# Fitting a minibinder to an archaeal Roadblock/LAMTOR2 protein

A surface that mixes greasy side chains with charges and amides poses an awkward problem: a binder must cover the nonpolar parts without stranding polar groups away from water. Here that surface belongs to an archaeal Roadblock/LAMTOR2 domain-containing protein, and the binder has 73 residues. All structures are models, and all binding outcomes are predictions drawn from them.

Target sequence: MKPENIVKIIEANVGKLAVEAIYVIDTSFKIWASKGEIKGDILGYYRKFPLATMNVGSLVHDKKSFLIKTTERTGVIVVMKEEHHTMMAAANLKNRINALSEMYKLDKIVEILEKEGKS

Starting binder: SFLDEVEFEDLQEILVLFAEYVKKRSSQKKEVEYYINEFKKAKTREELKKALKDFADSPGGNYGMIMDNFYPN

In silico complex, binder last:
């Protein structure tokens, strides 16, 4: 399965009209799939967090975005169109995005791509 | 749409994984297992889409979750 398919499913669950961008990342902040403009300032902010050691399922947020540690090796960043919706969206979507990560085995998708991409 | 844009093999895998996830949490496990097998044996996109629609309408299907994942507006 391609990680782009997971991004489309996440977008559907968050709401296309509410979402500005989605990034599927690993603990080195390599982007494995994305939708929307890649925003260097947002990625720069989240690189300060120790994603590798964060608890799986945990969430950190900023003004217009949030990061969820979805598996031991992966995270999802969601960028919202509206700042005032971000805290409510993060609280409501954390369980859904973690469920999607489990459902579609996001860690296995990244593991397979790393093996293929490294060779 | 998502159902039309995704390659057949990927779509088949996605639907099986989704239905296995639903099965783990369902009181209708035999019903859900039926649809897992329908997805696995499908040979065309149209068969997958038909099975998904029937799953959504069945007692074992999670209509809301199916609509959110596969029929975004």
């Amino acid at each position: 399965m391609k990680p782009e398919n997971i991004v489309k499913i996440i977008e559907a669950n968050v709401g296309k009209l509410a979402v500005e961008a989605i990034y599927v990342i690993d603990t080195s902040f390599k982007i494995w799939a994305s939708k929307g403009e890649i925003k260097g300032d947002i990625l720069g902010y989240y690189r300060k967090f120790p994603l590798a050691t964060m608890n799986v399922g945990s969430l950190v947020h900023d003004k217009k975005s949030f990061l969820i540690k979805t598996t031991e090796r992966t995270g999802v960043i969601v960028v919202m169109k509206e700042e005032h919706h971000t805290m409510m969206a993060a609280a409501n979507l954390k369980n859904r995005i973690n469920a999607l990560s489990e459902m579609y085995k996001l860690d296995k998708i990244v593991e397979i791509l790393e093996k293929e991409g490294k060779s | 749409s998502f159902l039309d844009e995704v390659e057949f093999e990927d779509l088949q895998e996605i639907l099986v994984l989704f239905a296995e996830y639903v099965k783990k949490r369902s009181s209708q496990k035999k019903e859900v297992e039926y649809y897992i097998n329908e997805f696995k044996k499908a040979k065309t996109r149209e068969e997958l889409k038909k099975a998904l629609k029937d799953f959504a309408d069945s007692p074992g299907g999670n209509y809301g979750m199916i609509m959110d994942n596969f029929y975004p507006n």

The binder meets the target through its N-terminal loop, helix 1 and the region around helix 4. Each trial makes one substitution in the working design, the best so far, and is judged against it.

## F70Y

F70Y is computed to bind much more weakly. Binder Phe70, in helix 4, only grazes target Tyr104, and the tyrosine variant cannot be placed reliably. So slight a contact does not explain the loss.

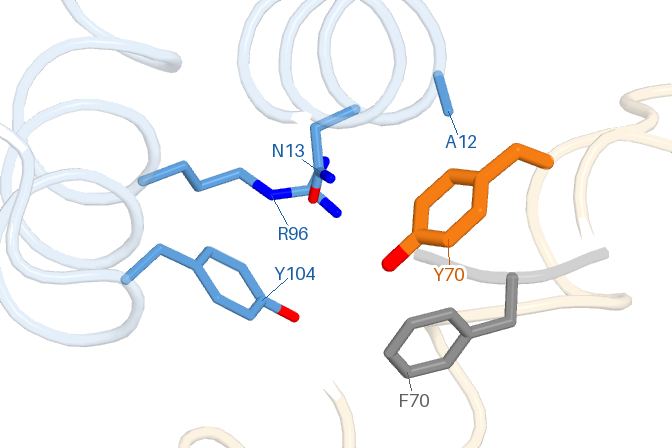
F70Y overlaid on the earlier pose, with the old side chain gray, the new one orange and target Ala12, Asn13, Arg96 and Tyr104 blue. In every panel, a dashed line is a polar contact in that particular model; the description keeps to bonds found in a majority of the models.

## N69M

With N69M, the modelled complex seems more loosely bound. Binder Asn69, in helix 4, hydrogen-bonds to target Tyr104. Methionine lacks the amide, which may be the cost, though the variant's pose is too uncertain to tell.

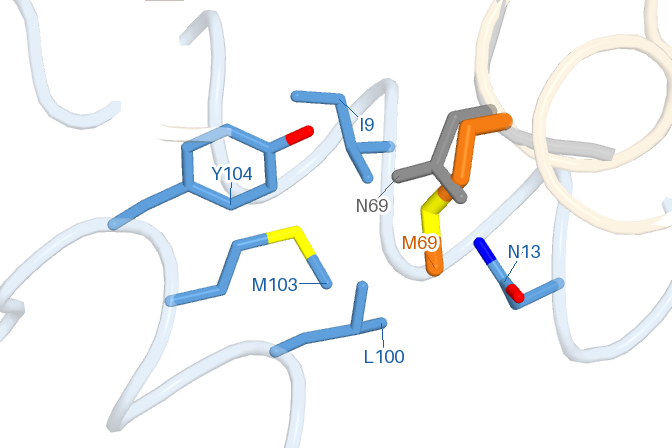
N69M overlaid on the earlier pose, near target Ile9, Asn13 and Tyr104.

## R25K

Predicted affinity is essentially unaltered by R25K. Binder Arg25, in helix 1, forms a salt bridge with target Glu102. Lys25 makes no lasting contact, but its neighbor Lys24 takes over the bridge, probably compensating. Arginine stays.

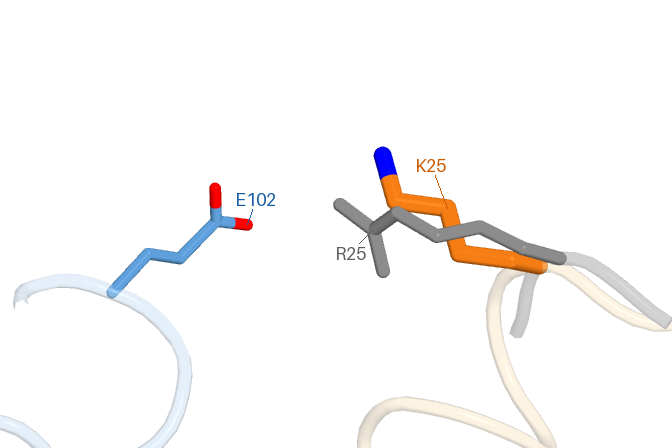
R25K with target Glu102.

## D10H

Binding after D10H is predicted to fall sharply. Binder Asp10, in helix 1, lightly brushes target Met1, Lys2 and Asn5; histidine gives no dependable pose. A short, negative side chain may suit this spot by the target's positive amino terminus.

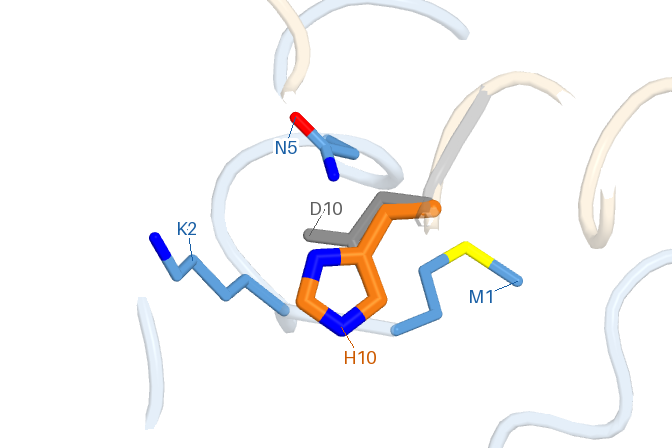
D10H overlaid on the earlier pose, near target Met1, Lys2 and Asn5.

## F70M

The computed result for F70M is far weaker binding. Methionine keeps the position hydrophobic, yet the pose again becomes uncertain. Since the original ring hardly reaches target Tyr104, its exact shape may matter within the binder itself.

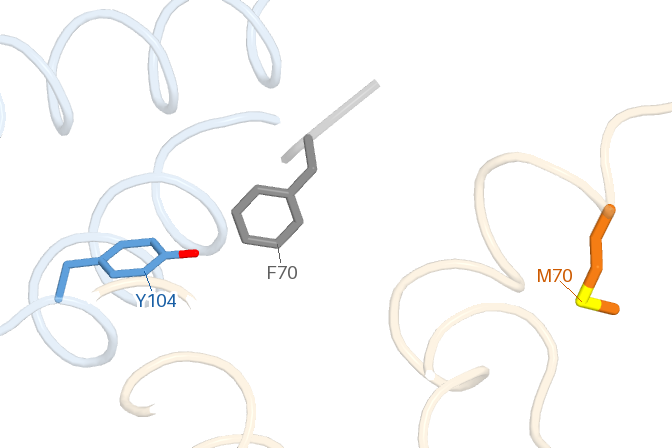
F70M overlaid on the earlier pose, near target Tyr104.

## Y21M

With Y21M, the predicted complex seems much looser. Binder Tyr21, in helix 1, lies against target Glu102 and Met103, and the methionine variant has no trustworthy pose. A broad, rigid ring plausibly covers this patch better than a flexible chain.

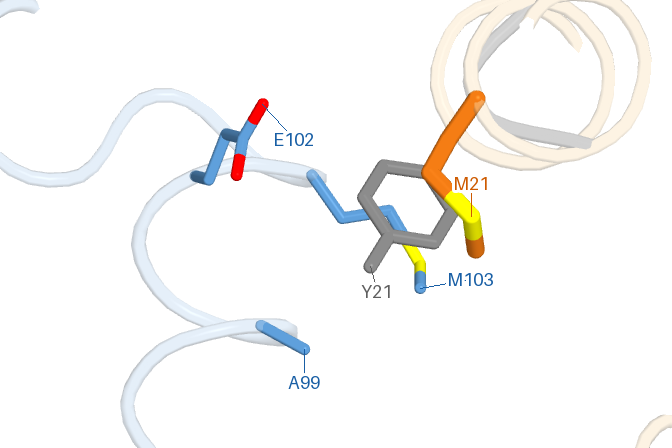
Y21M overlaid on the earlier pose, near target Ala99, Glu102 and Met103.

## F2L

Predicted affinity improves with F2L, which becomes the working design. In the binder's N-terminal loop, leucine rests on target Lys8 and Ile9 just as phenylalanine does. Binder Glu5 gains a backbone hydrogen bond with target Lys8 and binder Asp10 a salt bridge with target Lys2, while binder Ile14 leaves target Asn5. The smaller side chain may let the loop settle better.

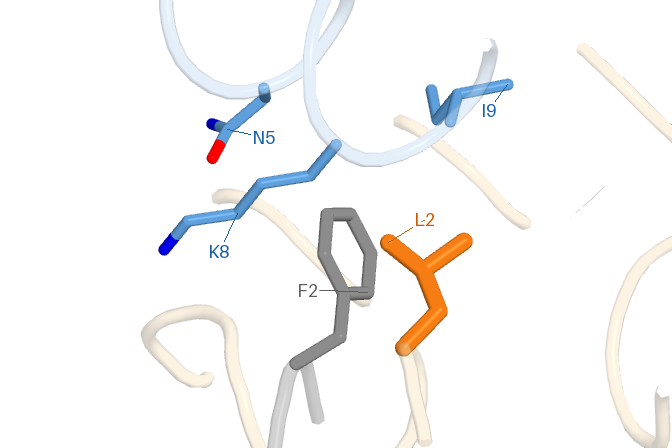
F2L with target Asn5, Lys8 and Ile9.

## I14M

Binding after I14M is predicted to improve, and the substitution is kept. In helix 1, binder Ile14 touches target Met1 and Tyr104. Methionine retains both, reaches target Asn5 and Ile9, and adds a backbone hydrogen bond with Tyr104. Its longer, unbranched chain probably fills the space better.

Elsewhere, binder Val6 meets target Asn5 and binder Asn69 hydrogen-bonds to target Asn13. Binder Glu5 trades its backbone bond with target Lys8 and its bridge to target Lys16 for a salt bridge with Lys8.

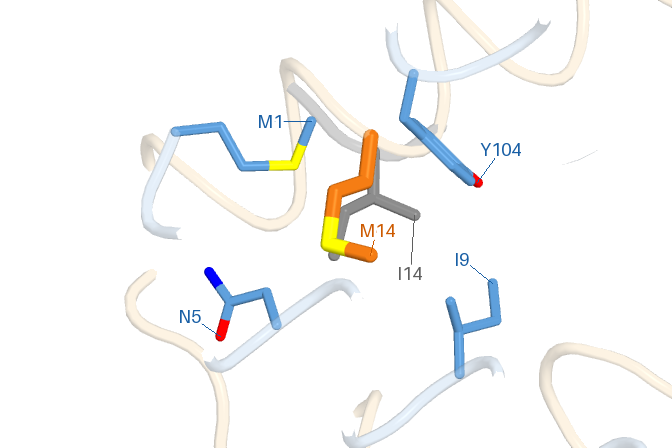
I14M with target Met1, Asn5, Ile9 and Tyr104.

## D57P

D57P is computed to weaken binding. Neither residue at this position in binder helix 3 makes steady contact with the target. Proline may distort the helix and act at a distance: some new packing appears, but binder Glu5 loses its bridge to target Lys8, binder Met14 its hydrogen bond, and binder Tyr21 its contact with target Ala99.

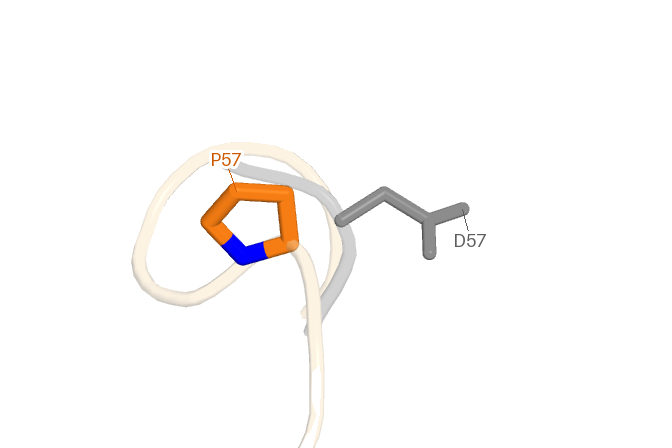
D57P, with no target residue close enough to be drawn.

## N69F

With N69F, the modelled complex seems far more loosely bound. Binder Asn69 now touches target Ile9 and hydrogen-bonds to target Asn13. Phenylalanine lies instead against target Arg96, Leu100 and Met103, and binder Glu5 switches from target Lys8 to Lys16. As with methionine, nonpolar bulk appears a poor exchange for a small amide.

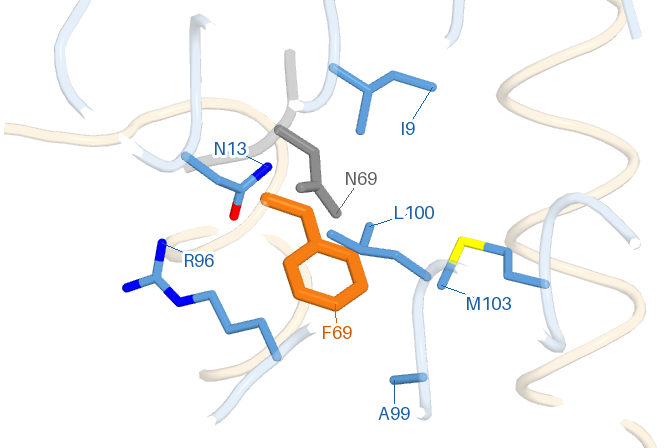
N69F with target Ile9, Asn13, Arg96, Leu100 and Met103.

## F70T

Predicted affinity drops steeply with F70T. Binder Phe70 by now leans on target Ile9, and threonine leaves no reliable pose. Polar aromatic, flexible and small replacements all fare badly, suggesting a snug fit around the phenyl ring, perhaps one that positions helix 4.

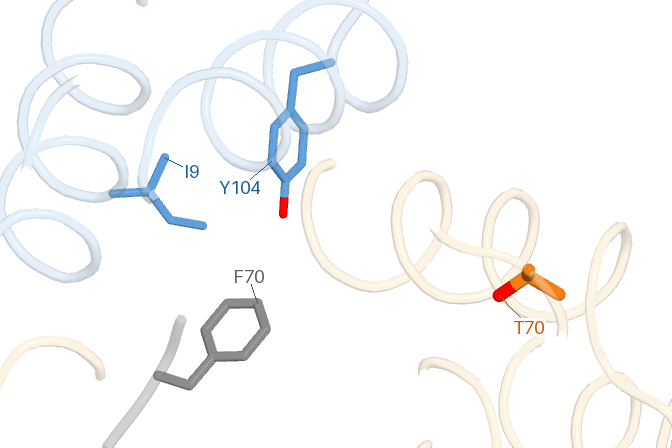
F70T overlaid on the earlier pose, near target Ile9 and Tyr104.

## L17V

Binding after L17V is predicted to be reduced. Binder Leu17, in helix 1, sits against target Tyr104; valine touches both Tyr104 and Lys105. However, the salt bridge from binder Glu5 to target Lys8 goes, as does binder Tyr21's contact with target Ala99. Valine, shorter and less favorable in helices, may shift how helix 1 sits.

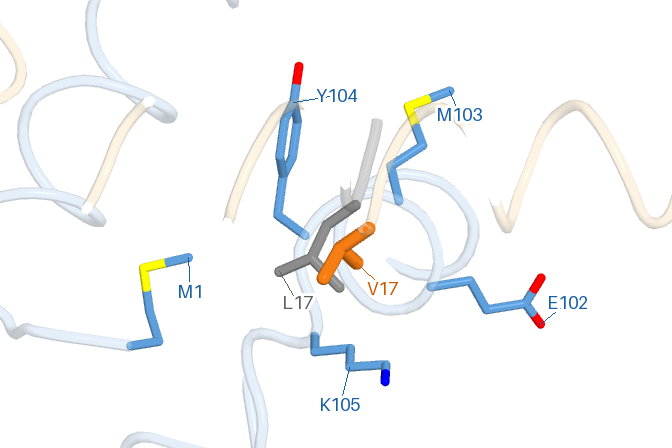
L17V with target Met1, Tyr104 and Lys105.

## E7D

E7D leaves computed binding about the same. Either acid in this binder loop forms a salt bridge with target Lys2, so charge seems to matter more than reach. Binder Met14 loses its backbone bond with target Tyr104 at no evident cost. Glutamate stays.

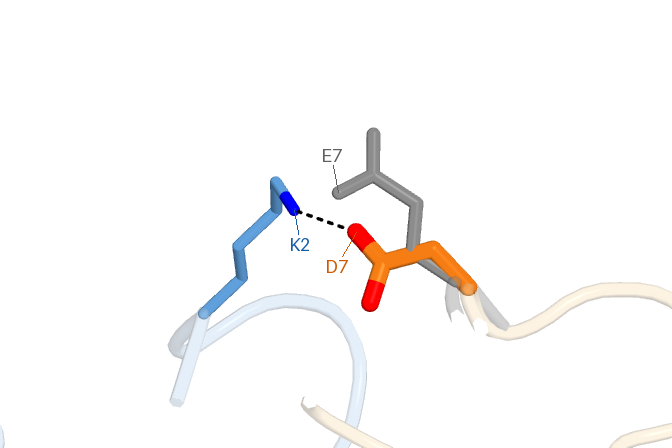
E7D with target Lys2.

## D68Y

With D68Y, the predicted complex seems much more loosely bound. Binder Asp68, in helix 4, pairs with target Arg96, whereas tyrosine merely lies against it. Losing the charge pair is the likely cause, though binder Glu5 also changes salt-bridge partners and binder Met14 loses contacts.

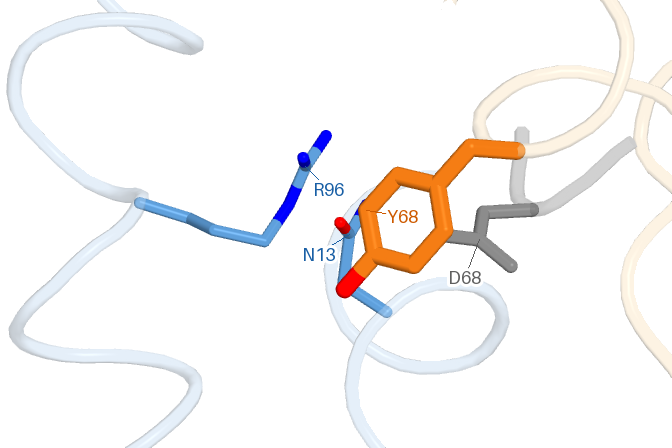
D68Y with target Asn13 and Arg96.

## V6D

Predicted affinity is severely compromised by V6D. Binder Val6, in the N-terminal loop, rests against target Asn5, and aspartate yields no credible pose. It may be costly to shield a carboxylate here, between the binder's acidic Glu5 and Glu7.

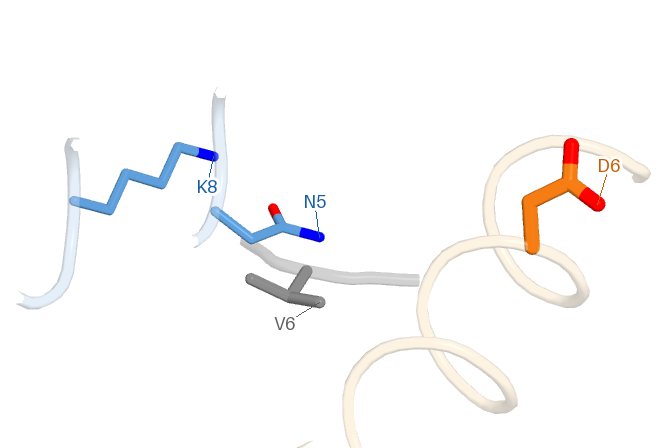
V6D overlaid on the earlier pose, near target Asn5 and Lys8.

## F18E

Binding after F18E is predicted to improve, and it joins the working design. Binder Phe18, in helix 1, contacts target Met103. Glutamate keeps that contact and adds a hydrogen bond to target Tyr104, so its methylenes plausibly supply enough packing while its tip finds a polar partner.

Binder Asp10, Leu17 and Met65 also gain contacts with target Met1, Lys105 and Met103, respectively, while binder Met14 gives up its backbone bond.

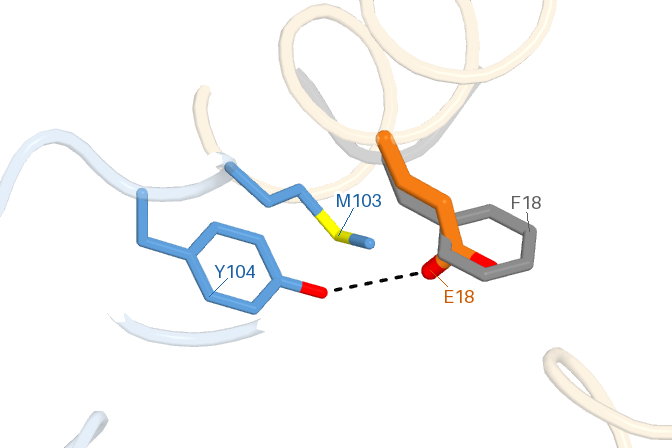
F18E with target Met103 and Tyr104.

## D10E

D10E is computed to bind far more weakly. Binder Asp10 now touches target Met1 and hydrogen-bonds to target Asn5. Glutamate loses both and lies against target Lys2, and gains elsewhere do not compensate. The charge is unchanged, so, taken with histidine, this points to aspartate's short reach as important.

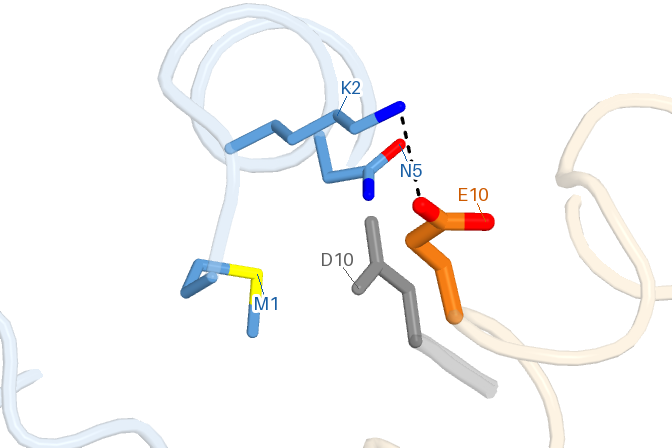
D10E with target Met1, Lys2 and Asn5.

## N69F with Glu18 present

With N69F in this background, the modelled complex again seems much looser. The ring abandons target Ile9 and the hydrogen bond to Asn13 for target Arg96, Leu100 and Met103, and binder Glu5 loses its bridge to target Lys8. The repeat supports a preference for a small hydrogen-bonding side chain.

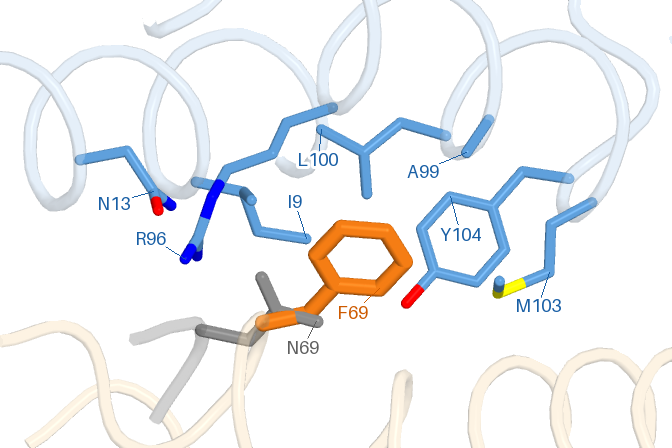
N69F with target Ile9, Asn13, Arg96, Leu100 and Met103.

## What this target wants

The best design carries F2L, I14M and F18E. It is predicted to bind far better than the starting binder, with a confidently modelled interface.

Final binder: SLLDEVEFEDLQEMLVLEAEYVKKRSSQKKEVEYYINEFKKAKTREELKKALKDFADSPGGNYGMIMDNFYPN

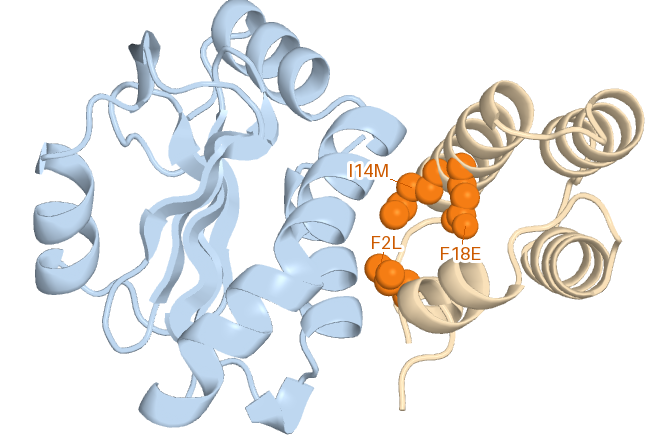
The final complex, with the target pale blue, the binder pale orange and the side chains that differ from the start as orange spheres.

The predictions favor nonpolar side chains of particular shapes. Binder Leu2 covers target Lys8 and Ile9, and binder Val6 rests on target Asn5. Along helix 1, the binder offers flexible Met14 to target Met1, Asn5 and Tyr104, Leu17 to target Tyr104 and Lys105, and aromatic Tyr21 to target Ala99, Glu102 and Met103. In helix 4, binder Phe70, against target Ile9, is preferred to every replacement tried.

Among these, the models favor well-placed polar groups: binder Asp10 for target Asn5, binder Glu18 for target Tyr104, binder Asn69 for target Asn13, and binder Asp68 for target Arg96. Binder Glu5 pairs with target Lys8. There is more latitude in the salt bridges to target Lys2 and Glu102, where binder position 7 accepts either acid and position 25 either arginine or lysine.

The predictions argue against replacing the binder's short polar residues at 10, 68 and 69 with larger ones, putting an acid at 6, shortening Leu17, removing the ring at 21, or placing proline in helix 3. Even a lightly contacting residue can matter, and added hydrophobic contact is a poor guide to predicted affinity when it displaces a hydrogen bond or salt bridge.